# Reading the interface between a minibinder and YtxJ

The starting design is a 73-residue helical minibinder that lays its first two helices against the bacillithiol system protein YtxJ from Sphingobacteriaceae. All structures and binding effects here are computed, not measured.

Target sequence: MAWKTLSSKEQLQEAIATGEPVVVFKHSTRCSVSSMAKRNLAYDFAMLPNDTAIYYLDLIALRDISDYIAERWQVRHESPQLLVLQGDTCLYHASHQDIDLRNVLPFIS

Starting design: SQEERRYRKAERQFRGALAFLKRLVNRAKREGASKGKIAFLRGEMEGLARKYPDVLPKYREEYDELYNWLLSQ

The predicted pose of the binder on its target:
Amino acid sequence: MAWKTLSSKEQLQEAIATGEPVVVFKHSTRCSVSSMAKRNLAYDFAMLPNDTAIYYLDLIALRDISDYIAERWQVRHESPQLLVLQGDTCLYHASHQDIDLRNVLPFIS
Amino acid sequence: SQEERRYRKAERQFRGALAFLKRLVNRAKREGASKGKIAFLRGEMEGLARKYPDVLPKYREEYDELYNWLLSQ
């Protein structure tokens, strides 16, 4: 289903605290790969009955949140990048042309 | 030069996007894809060509291979 805008570290911390997997998509509006990845994810999401949200992170505006994610979960910042986070663990990440929703589905339920 | 730097930036953007589409098209070849997904990919290829007309000629052969496959579906 839906994109949720990730606007603060506190919002992310609250989502993580639930114990459920949290999907984060790091996006740069100046990058054609990132824009294409976003459109492809949106297309695939619209075709699924799944209710899971993807948190969208605007890397132009909120690079500090991306750096926080990289430090806390020990995953180098990339743009675009898709991550599945649960507690203190990054269950899965992919960047650039490797971003595909089908690879995320096994980690969410 | 400024002109060369602008072209190199456009080329990097184009190559990245083309590589992304190539992975999606190759997956469609291996596993199949709905007619809607094929049309979506075709539109993405067309948008890429429109956005980077100065870069496209350098990559015409690779671009046409992917695009012609999509047209045949």

On binder helix 1, F20 nestles among target M36, A37, N40, H96 and Q97, while the binder's R23, R27 and E31 pair with target D98, D100 and R102. Helix 2 brings K37, F40 and E44 against the target helix that carries R39, N40, Y43 and D44. Each mutant is built from, and compared with, the best design so far, called the reference.

## Helix 1 along target M36

The first mutant changes A to L at position 17, R to K at 23 and L to R at 24. Once these changes are made, the binder is predicted to grip far more loosely than the starting design. Originally, binder A17 touches target M36, R23 pairs with target D98, and L24 rests on target N40. The mutant cannot be placed reliably, so its contacts cannot tell us which change matters.

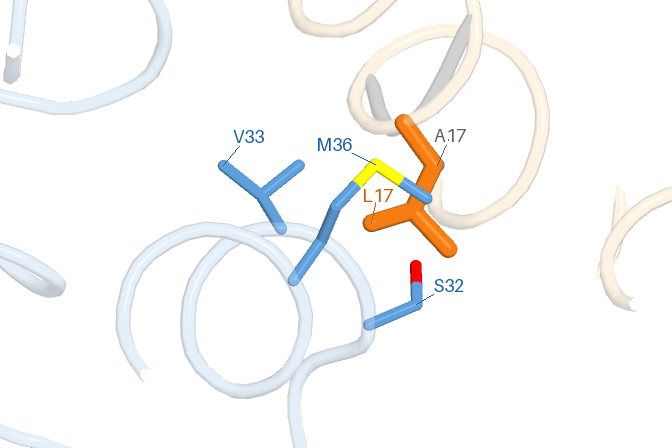
A to L at position 17 beside target S32, V33 and M36, with the old side chain gray, the new one orange and target residues blue. Only one of the repeated predictions is pictured each time, with dashes for its possible hydrogen bonds; some don't hold up in repeat predictions, and the text doesn't count them.

Now take R to K at position 15, A to L at 17 and R to K at 23. With these in the sequence, predicted affinity is higher, and this mutant becomes the reference. Where alanine reaches only target M36, leucine also covers S32 and V33, so added hydrophobic packing is a plausible contributor. Binder K23 preserves the contacts with target Q97 and D98, and position 15 has no lasting contact before or after. The gain comes even though binder Q13 loses hydrogen bonds to target S32.

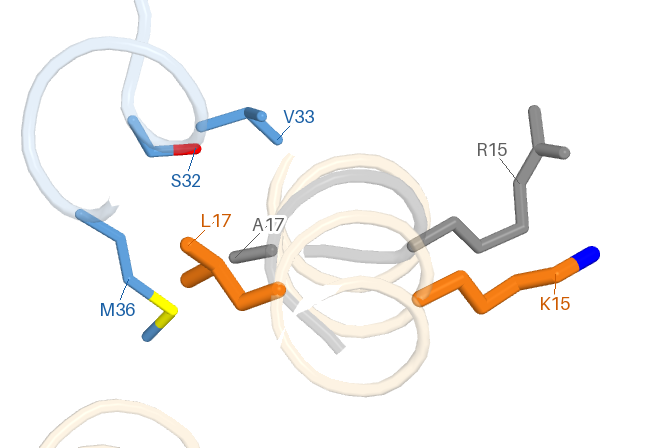
A to L at position 17 and R to K at 15, with target S32, V33 and M36.

## The middle of the interface and its flanks

According to the structural model, changing L to F at position 24, G to A at 36 and Y to R at 52 sharply decreases binding. In the reference, binder L24 lies against target N40, the G36 backbone hydrogen-bonds to target Y43, and Y52 grazes target S32. No dependable complex emerges for the mutant. Crowding by a rigid ring at 24 or a methyl group at 36 is one possibility.

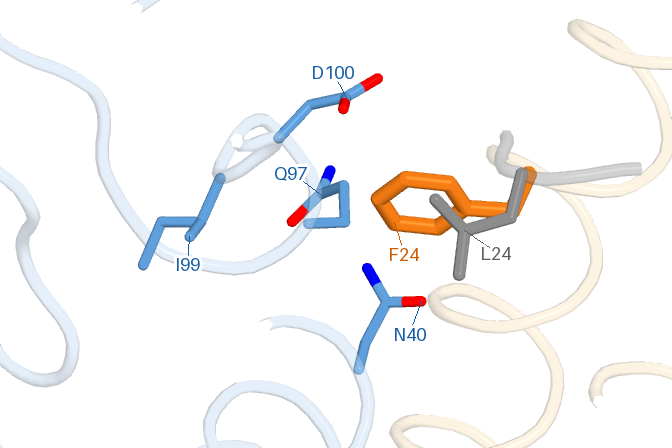
L to F at position 24, with target N40, Q97, I99 and D100.

In the mutant with L to I at position 21, K to L at 23, R to Y at 27 and K to H at 37, the modelled association is much weaker than in the reference. Binder L21 normally touches target M36, and the binder's K23, R27 and K37 form salt bridges with target D98, D100 and D44. The new geometry is uncertain, but withdrawing so much positive charge from these aspartates is probably costly.

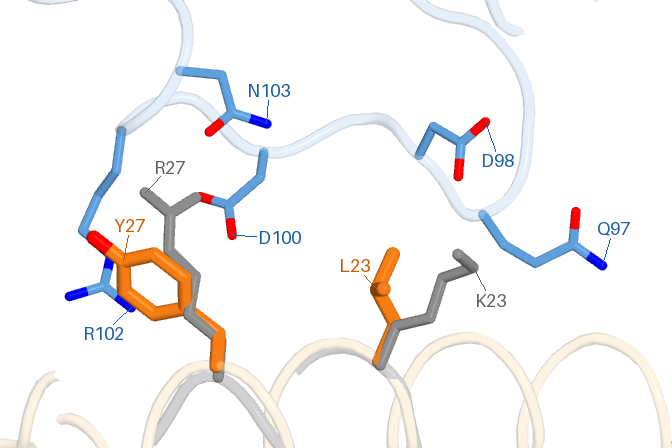
R to Y at position 27 and K to L at 23, with target Q97, D98, D100, R102 and N103.

Once we change F to I at position 20, K to R at 23, G to A at 32 and G to K at 36, the expected grip is far looser, with no well-defined placement. Isoleucine may be too small to span target M36, A37, H96 and Q97 as the phenyl ring does. The replaced glycines lie by target R102 and Y43, where side chains could also interfere. Arginine at 23 is less suspect, since it pairs with target D98 in the starting design.

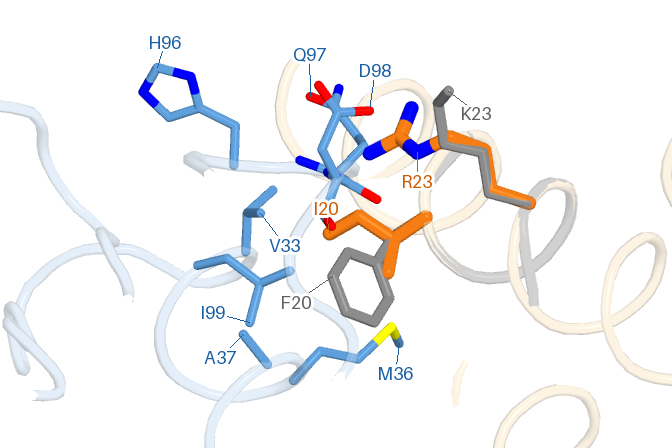
F to I at position 20 and K to R at 23, with target M36, A37, H96, Q97 and D98.

With A to M at position 19, F to Y at 20, L to I at 24 and K to E at 37 in the sequence, computed affinity is much lower. Binder A19 only skims target Q97, and L24 leans on target N40. The new contacts are unresolved, but chemistry points to the other changes: tyrosine adds a hydroxyl to a closely surrounded ring, and glutamate puts a negative charge where lysine pairs with target D44.

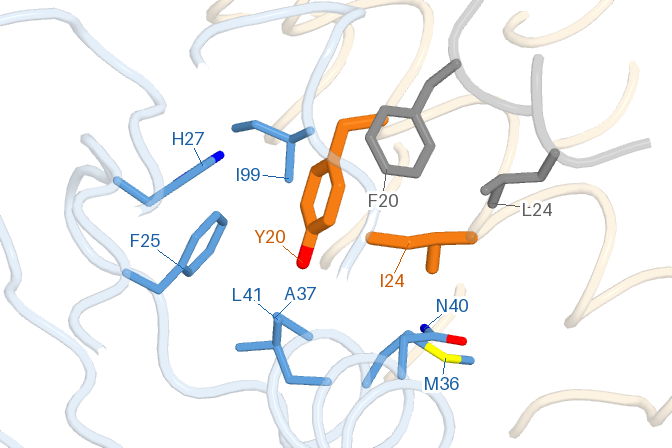
F to Y at position 20 and L to I at 24, with target F25, H27, M36, A37, N40, L41 and I99.

The model indicates that changing K to Y at position 23, F to I at 40 and Y to R at 52 greatly reduces binding. It finds no convincing way to seat this mutant. Tyrosine cannot reproduce lysine's salt bridge to target D98, and isoleucine lacks the broad face that binder F40 lays across target R39, N40 and Y43. Either loss could matter, as could the new charge in the binder loop near target S32.

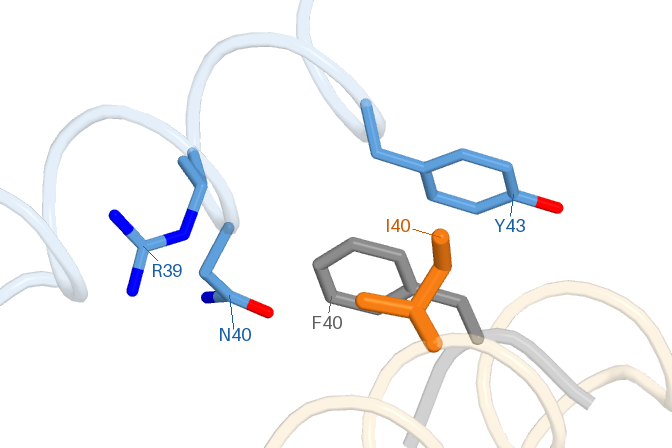
F to I at position 40, with target R39, N40 and Y43.

In the mutant combining L to I at position 17, G to D at 32, G to W at 36 and F to I at 40, predicted binding is far weaker and the bound arrangement is unclear. Isoleucine branches close to the backbone, so it may imitate neither leucine's fit on target S32, V33 and M36 nor phenylalanine's beside target Y43. Tryptophan also adds great bulk where the binder backbone approaches that tyrosine.

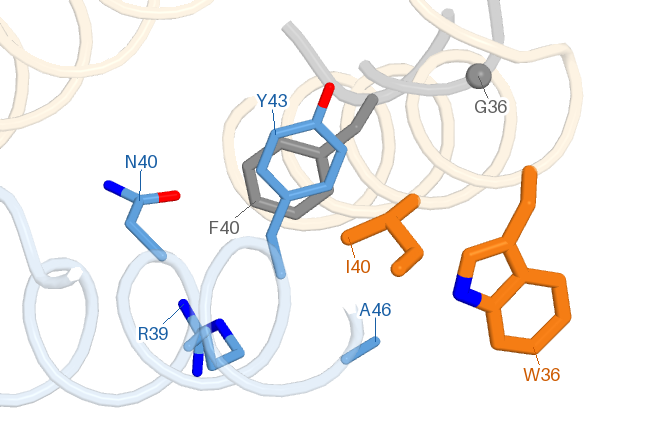
F to I at position 40 and G to W at 36, with target R39, N40, Y43 and A46.

## Helix 1, from the target's Q97 loop to S32

Next come Q to E at position 13, L to R at 24 and N to D at 26. Once they are made, the binder is predicted to hold the target more tightly, and all three pass into the new reference. Binder position 24 trades packing on target N40 for a salt bridge to target D100 and hydrogen bonds to the backbone of target Q97 and I99. Binder F20 picks up contact with target N40, E13 just brushes target S32 as glutamine did, and position 26 still has no steady partner.

Arginine's length and positive charge seem well suited to this acidic loop. Yet the first mutant also carries R24 and fares badly, differing from this one only at positions 13, 15 and 26. The surrounding sequence evidently matters, perhaps because the added acids offset a strongly positive helix.

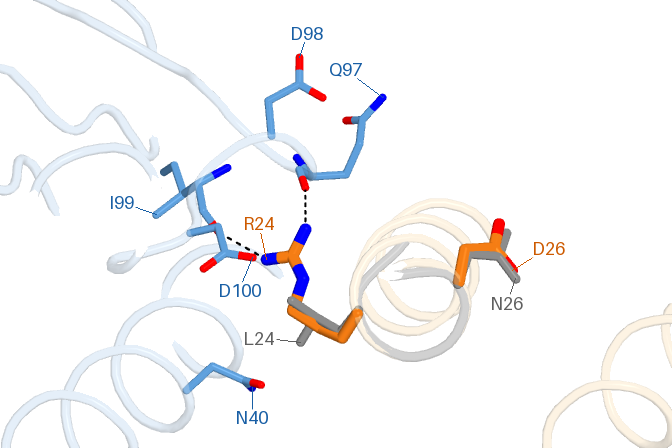
L to R at position 24 and N to D at 26, with target N40, Q97, D98, I99 and D100.

Once G to A at position 16, L to E at 17 and L to M at 71 are in place, affinity is expected to be much lower. Binder G16 has only marginal contact with target V33, and L71, on helix 3, has no regular target partner. There is no trustworthy structure to inspect, but the likeliest problem is a carboxylate replacing leucine against the nonpolar side chains of target V33 and M36.

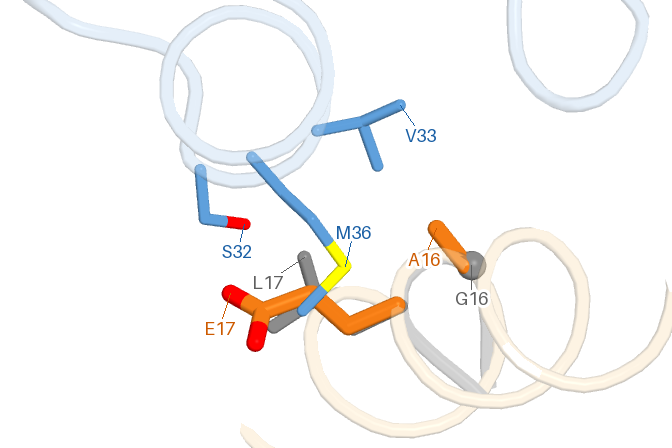
L to E at position 17 and G to A at 16, with target S32, V33 and M36.

By the model's account, changing L to I at position 17, E to Q at 44 and Y to S at 52 decreases binding severely. The binder also sits differently. Its residue 17 leaves target S32, V33 and M36 to graze T89, its residue 44 exchanges a salt bridge with target R39 and a hydrogen bond with target N40 for packing on target F107, and its residue 52 loses a faint contact with target S32. These changes may together undermine the original arrangement.

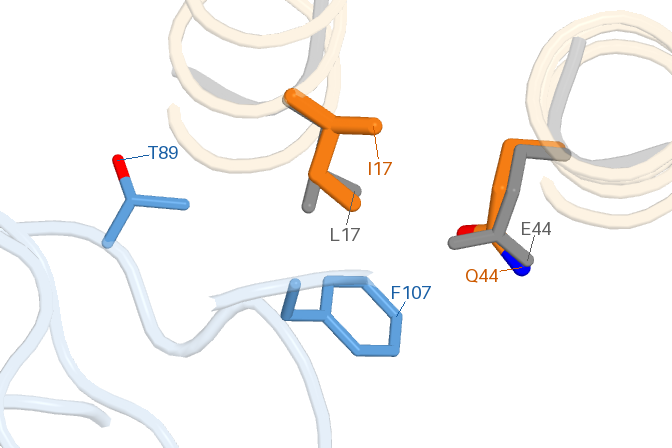
L to I at position 17 and E to Q at 44, with target T89 and F107.

In the mutant carrying A to Q at position 19, F to L at 20, R to W at 27 and F to D at 40, the computed interaction is far weaker than the reference's, and no clear binding mode appears. The aromatic rings that lie against target N40 are gone, as is the arginine that pairs with target D100 and hydrogen-bonds to N103. Packing and charge pairing probably both suffer.

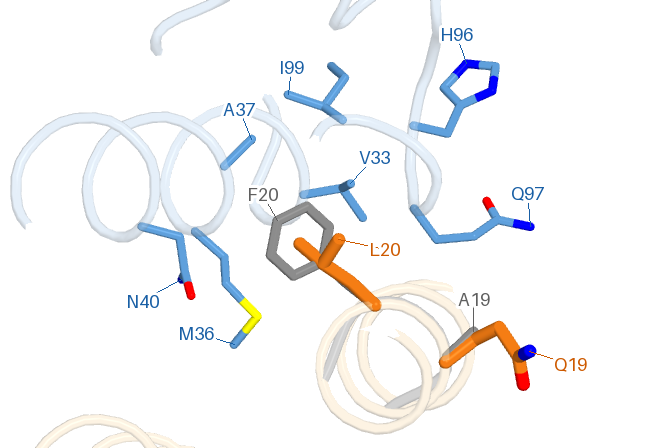
F to L at position 20 and A to Q at 19, with target M36, A37, N40, H96 and Q97.

## Helices 2 and 3

The next changes are A to E at position 39, G to A at 47, K to N at 51 and Y to F at 63. Once they are made, the modelled grip is tighter, and this mutant takes over as the reference. None of these binder positions touches the target consistently, before or after, so contacts do not explain the gain. Alanine in place of glycine could steady helix 2, but that is conjecture, and no change is tested alone.

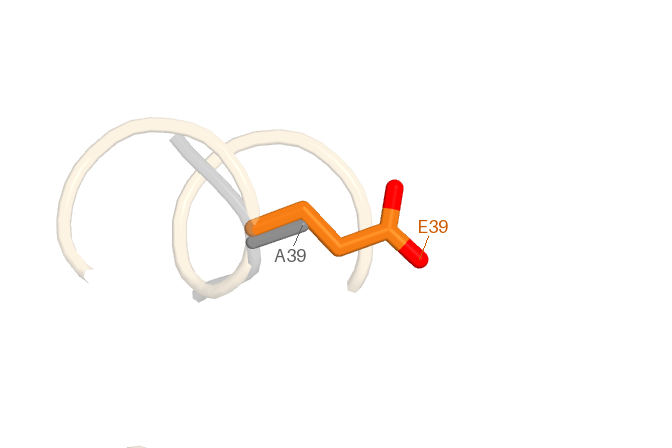
A to E at position 39, with no target residue near enough to be drawn.

## Across helices 1 and 2 and their connecting loop

With E to G at position 13, R to E at 27, G to Q at 32 and G to W at 36 in the sequence, predicted affinity falls steeply. The mutant's position on the target is uncertain. Reversing the charge at 27 would turn attraction to target D100 into repulsion, even if it relieves the like-charge approach to target R102. Glycine may also loosen helix 1, and tryptophan may crowd target Y43.

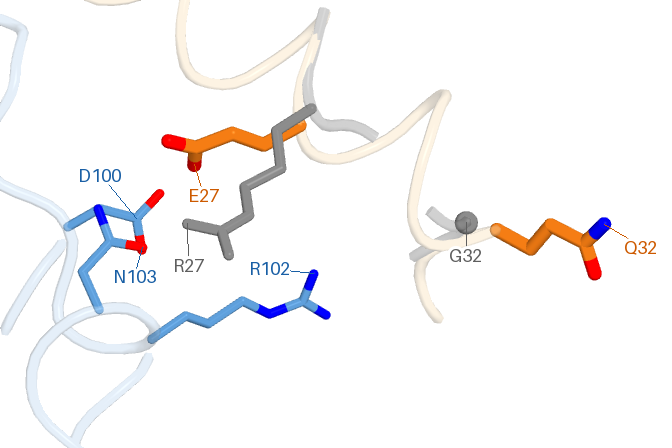
R to E at position 27 and G to Q at 32, with target D100, R102 and N103.

According to the model, changing F to L at position 20, R to I at 27 and F to Y at 40 strongly decreases binding, leaving no credible complex. Leucine offers less surface than phenylalanine to the site between target M36 and H96, and isoleucine cannot make arginine's polar links to target D100 and N103. Those likely losses make the added hydroxyl at binder position 40 impossible to judge separately.

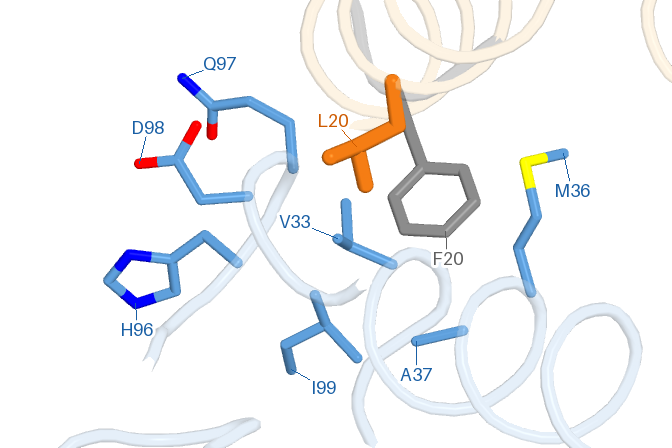
F to L at position 20, with target V33, M36, A37, H96 and Q97.

In the mutant with E to V at position 13, K to Y at 23 and F to Y at 40, attachment is predicted to be much weaker. Binder E13 hardly reaches target S32, though valine is a poorer helix former. Without a reliable placement, we can only infer a cost from losing the salt bridge to target D98, or from altering the ring that covers target R39, N40 and Y43.

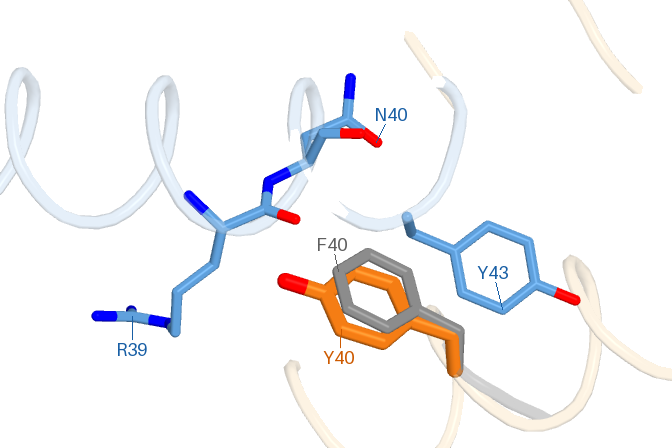
F to Y at position 40, with target R39, N40 and Y43.

Once we change L to K at position 21, S to A at 34 and K to R at 37, the binder is expected to hold on far more loosely, and its orientation is unresolved. Lysine at 21 brings charge to a nonpolar contact with target M36, while binder S34 has only a glancing contact with target Y43 to lose. Arginine at 37 keeps the charge but may not match lysine's fit among target N40, Y43 and D44.

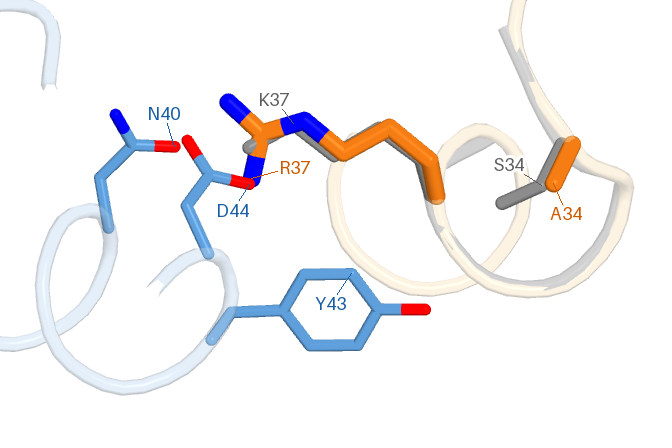
K to R at position 37 and S to A at 34, with target N40, Y43 and D44.

With E to L at position 11, E to S at 13 and L to E at 17 introduced, computed affinity is far lower. Binder positions 11 and 13 have little or no target contact in the reference, whereas L17 covers target S32, V33 and M36. No firm structure results, but glutamate again looks ill suited to that patch. Removing the acids at 11 and 13 could contribute too.

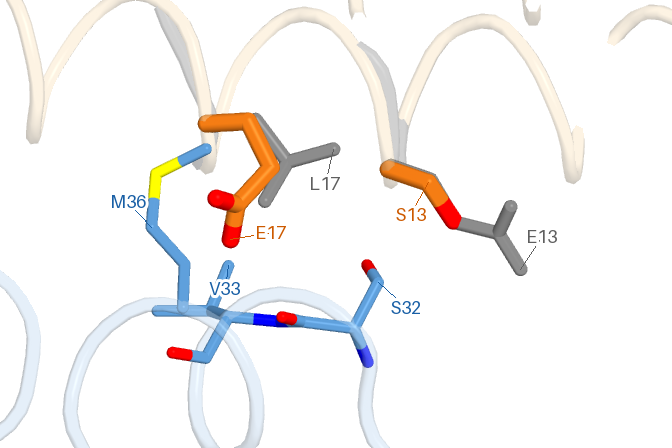
L to E at position 17 and E to S at 13, with target S32, V33 and M36.

## The interface as a whole

The best design is the reference established by the changes on helices 2 and 3, and it is predicted to bind far better than the start, with a confidently modelled interface. It carries K15, L17 and K23 from the first improvement, E13, R24 and D26 from the second, and E39, A47, N51 and F63 from the third.

Final design: SQEERRYRKAEREFKGLLAFLKKRVDRAKREGASKGKIEFLRGEMEALARNYPDVLPKYREEFDELYNWLLSQ

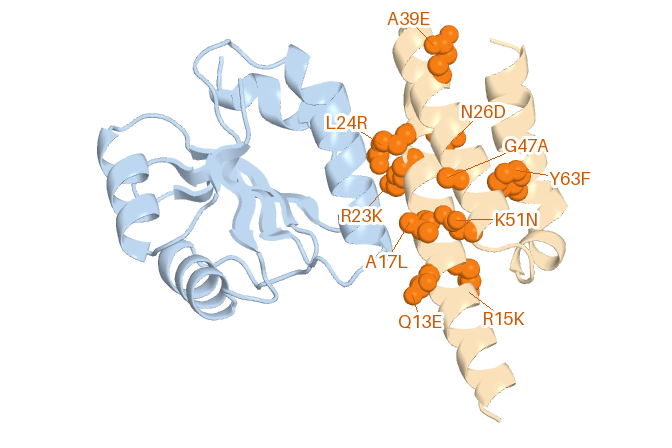
The whole final complex, with the target pale blue, the binder pale orange and side chains that differ from the start as orange spheres.

Because the changes come in groups, preferences at single positions are inferences. The predictions favor a nonpolar center on the binder: leucines at 17 and 21 against target M36, phenylalanine at 20 between that target helix and the H96–Q97 loop, and phenylalanine at 40 over target R39, N40 and Y43.

Around that center, they favor complementary charges. Binder K23 meets target D98, binder R27 meets target D100, and binder R24, given a suitable surrounding sequence, reaches both D100 and the target loop's backbone. Binder K37 pairs with target D44, while binder E31 and E44 answer target R102 and R39. Glycine at binder position 36 appears to let the backbone approach target Y43.

The predictions disfavor mutants that put charge at binder position 17 or 21, replace either interface phenylalanine, add a side chain at 36, or remove the positive charges facing the target's aspartates.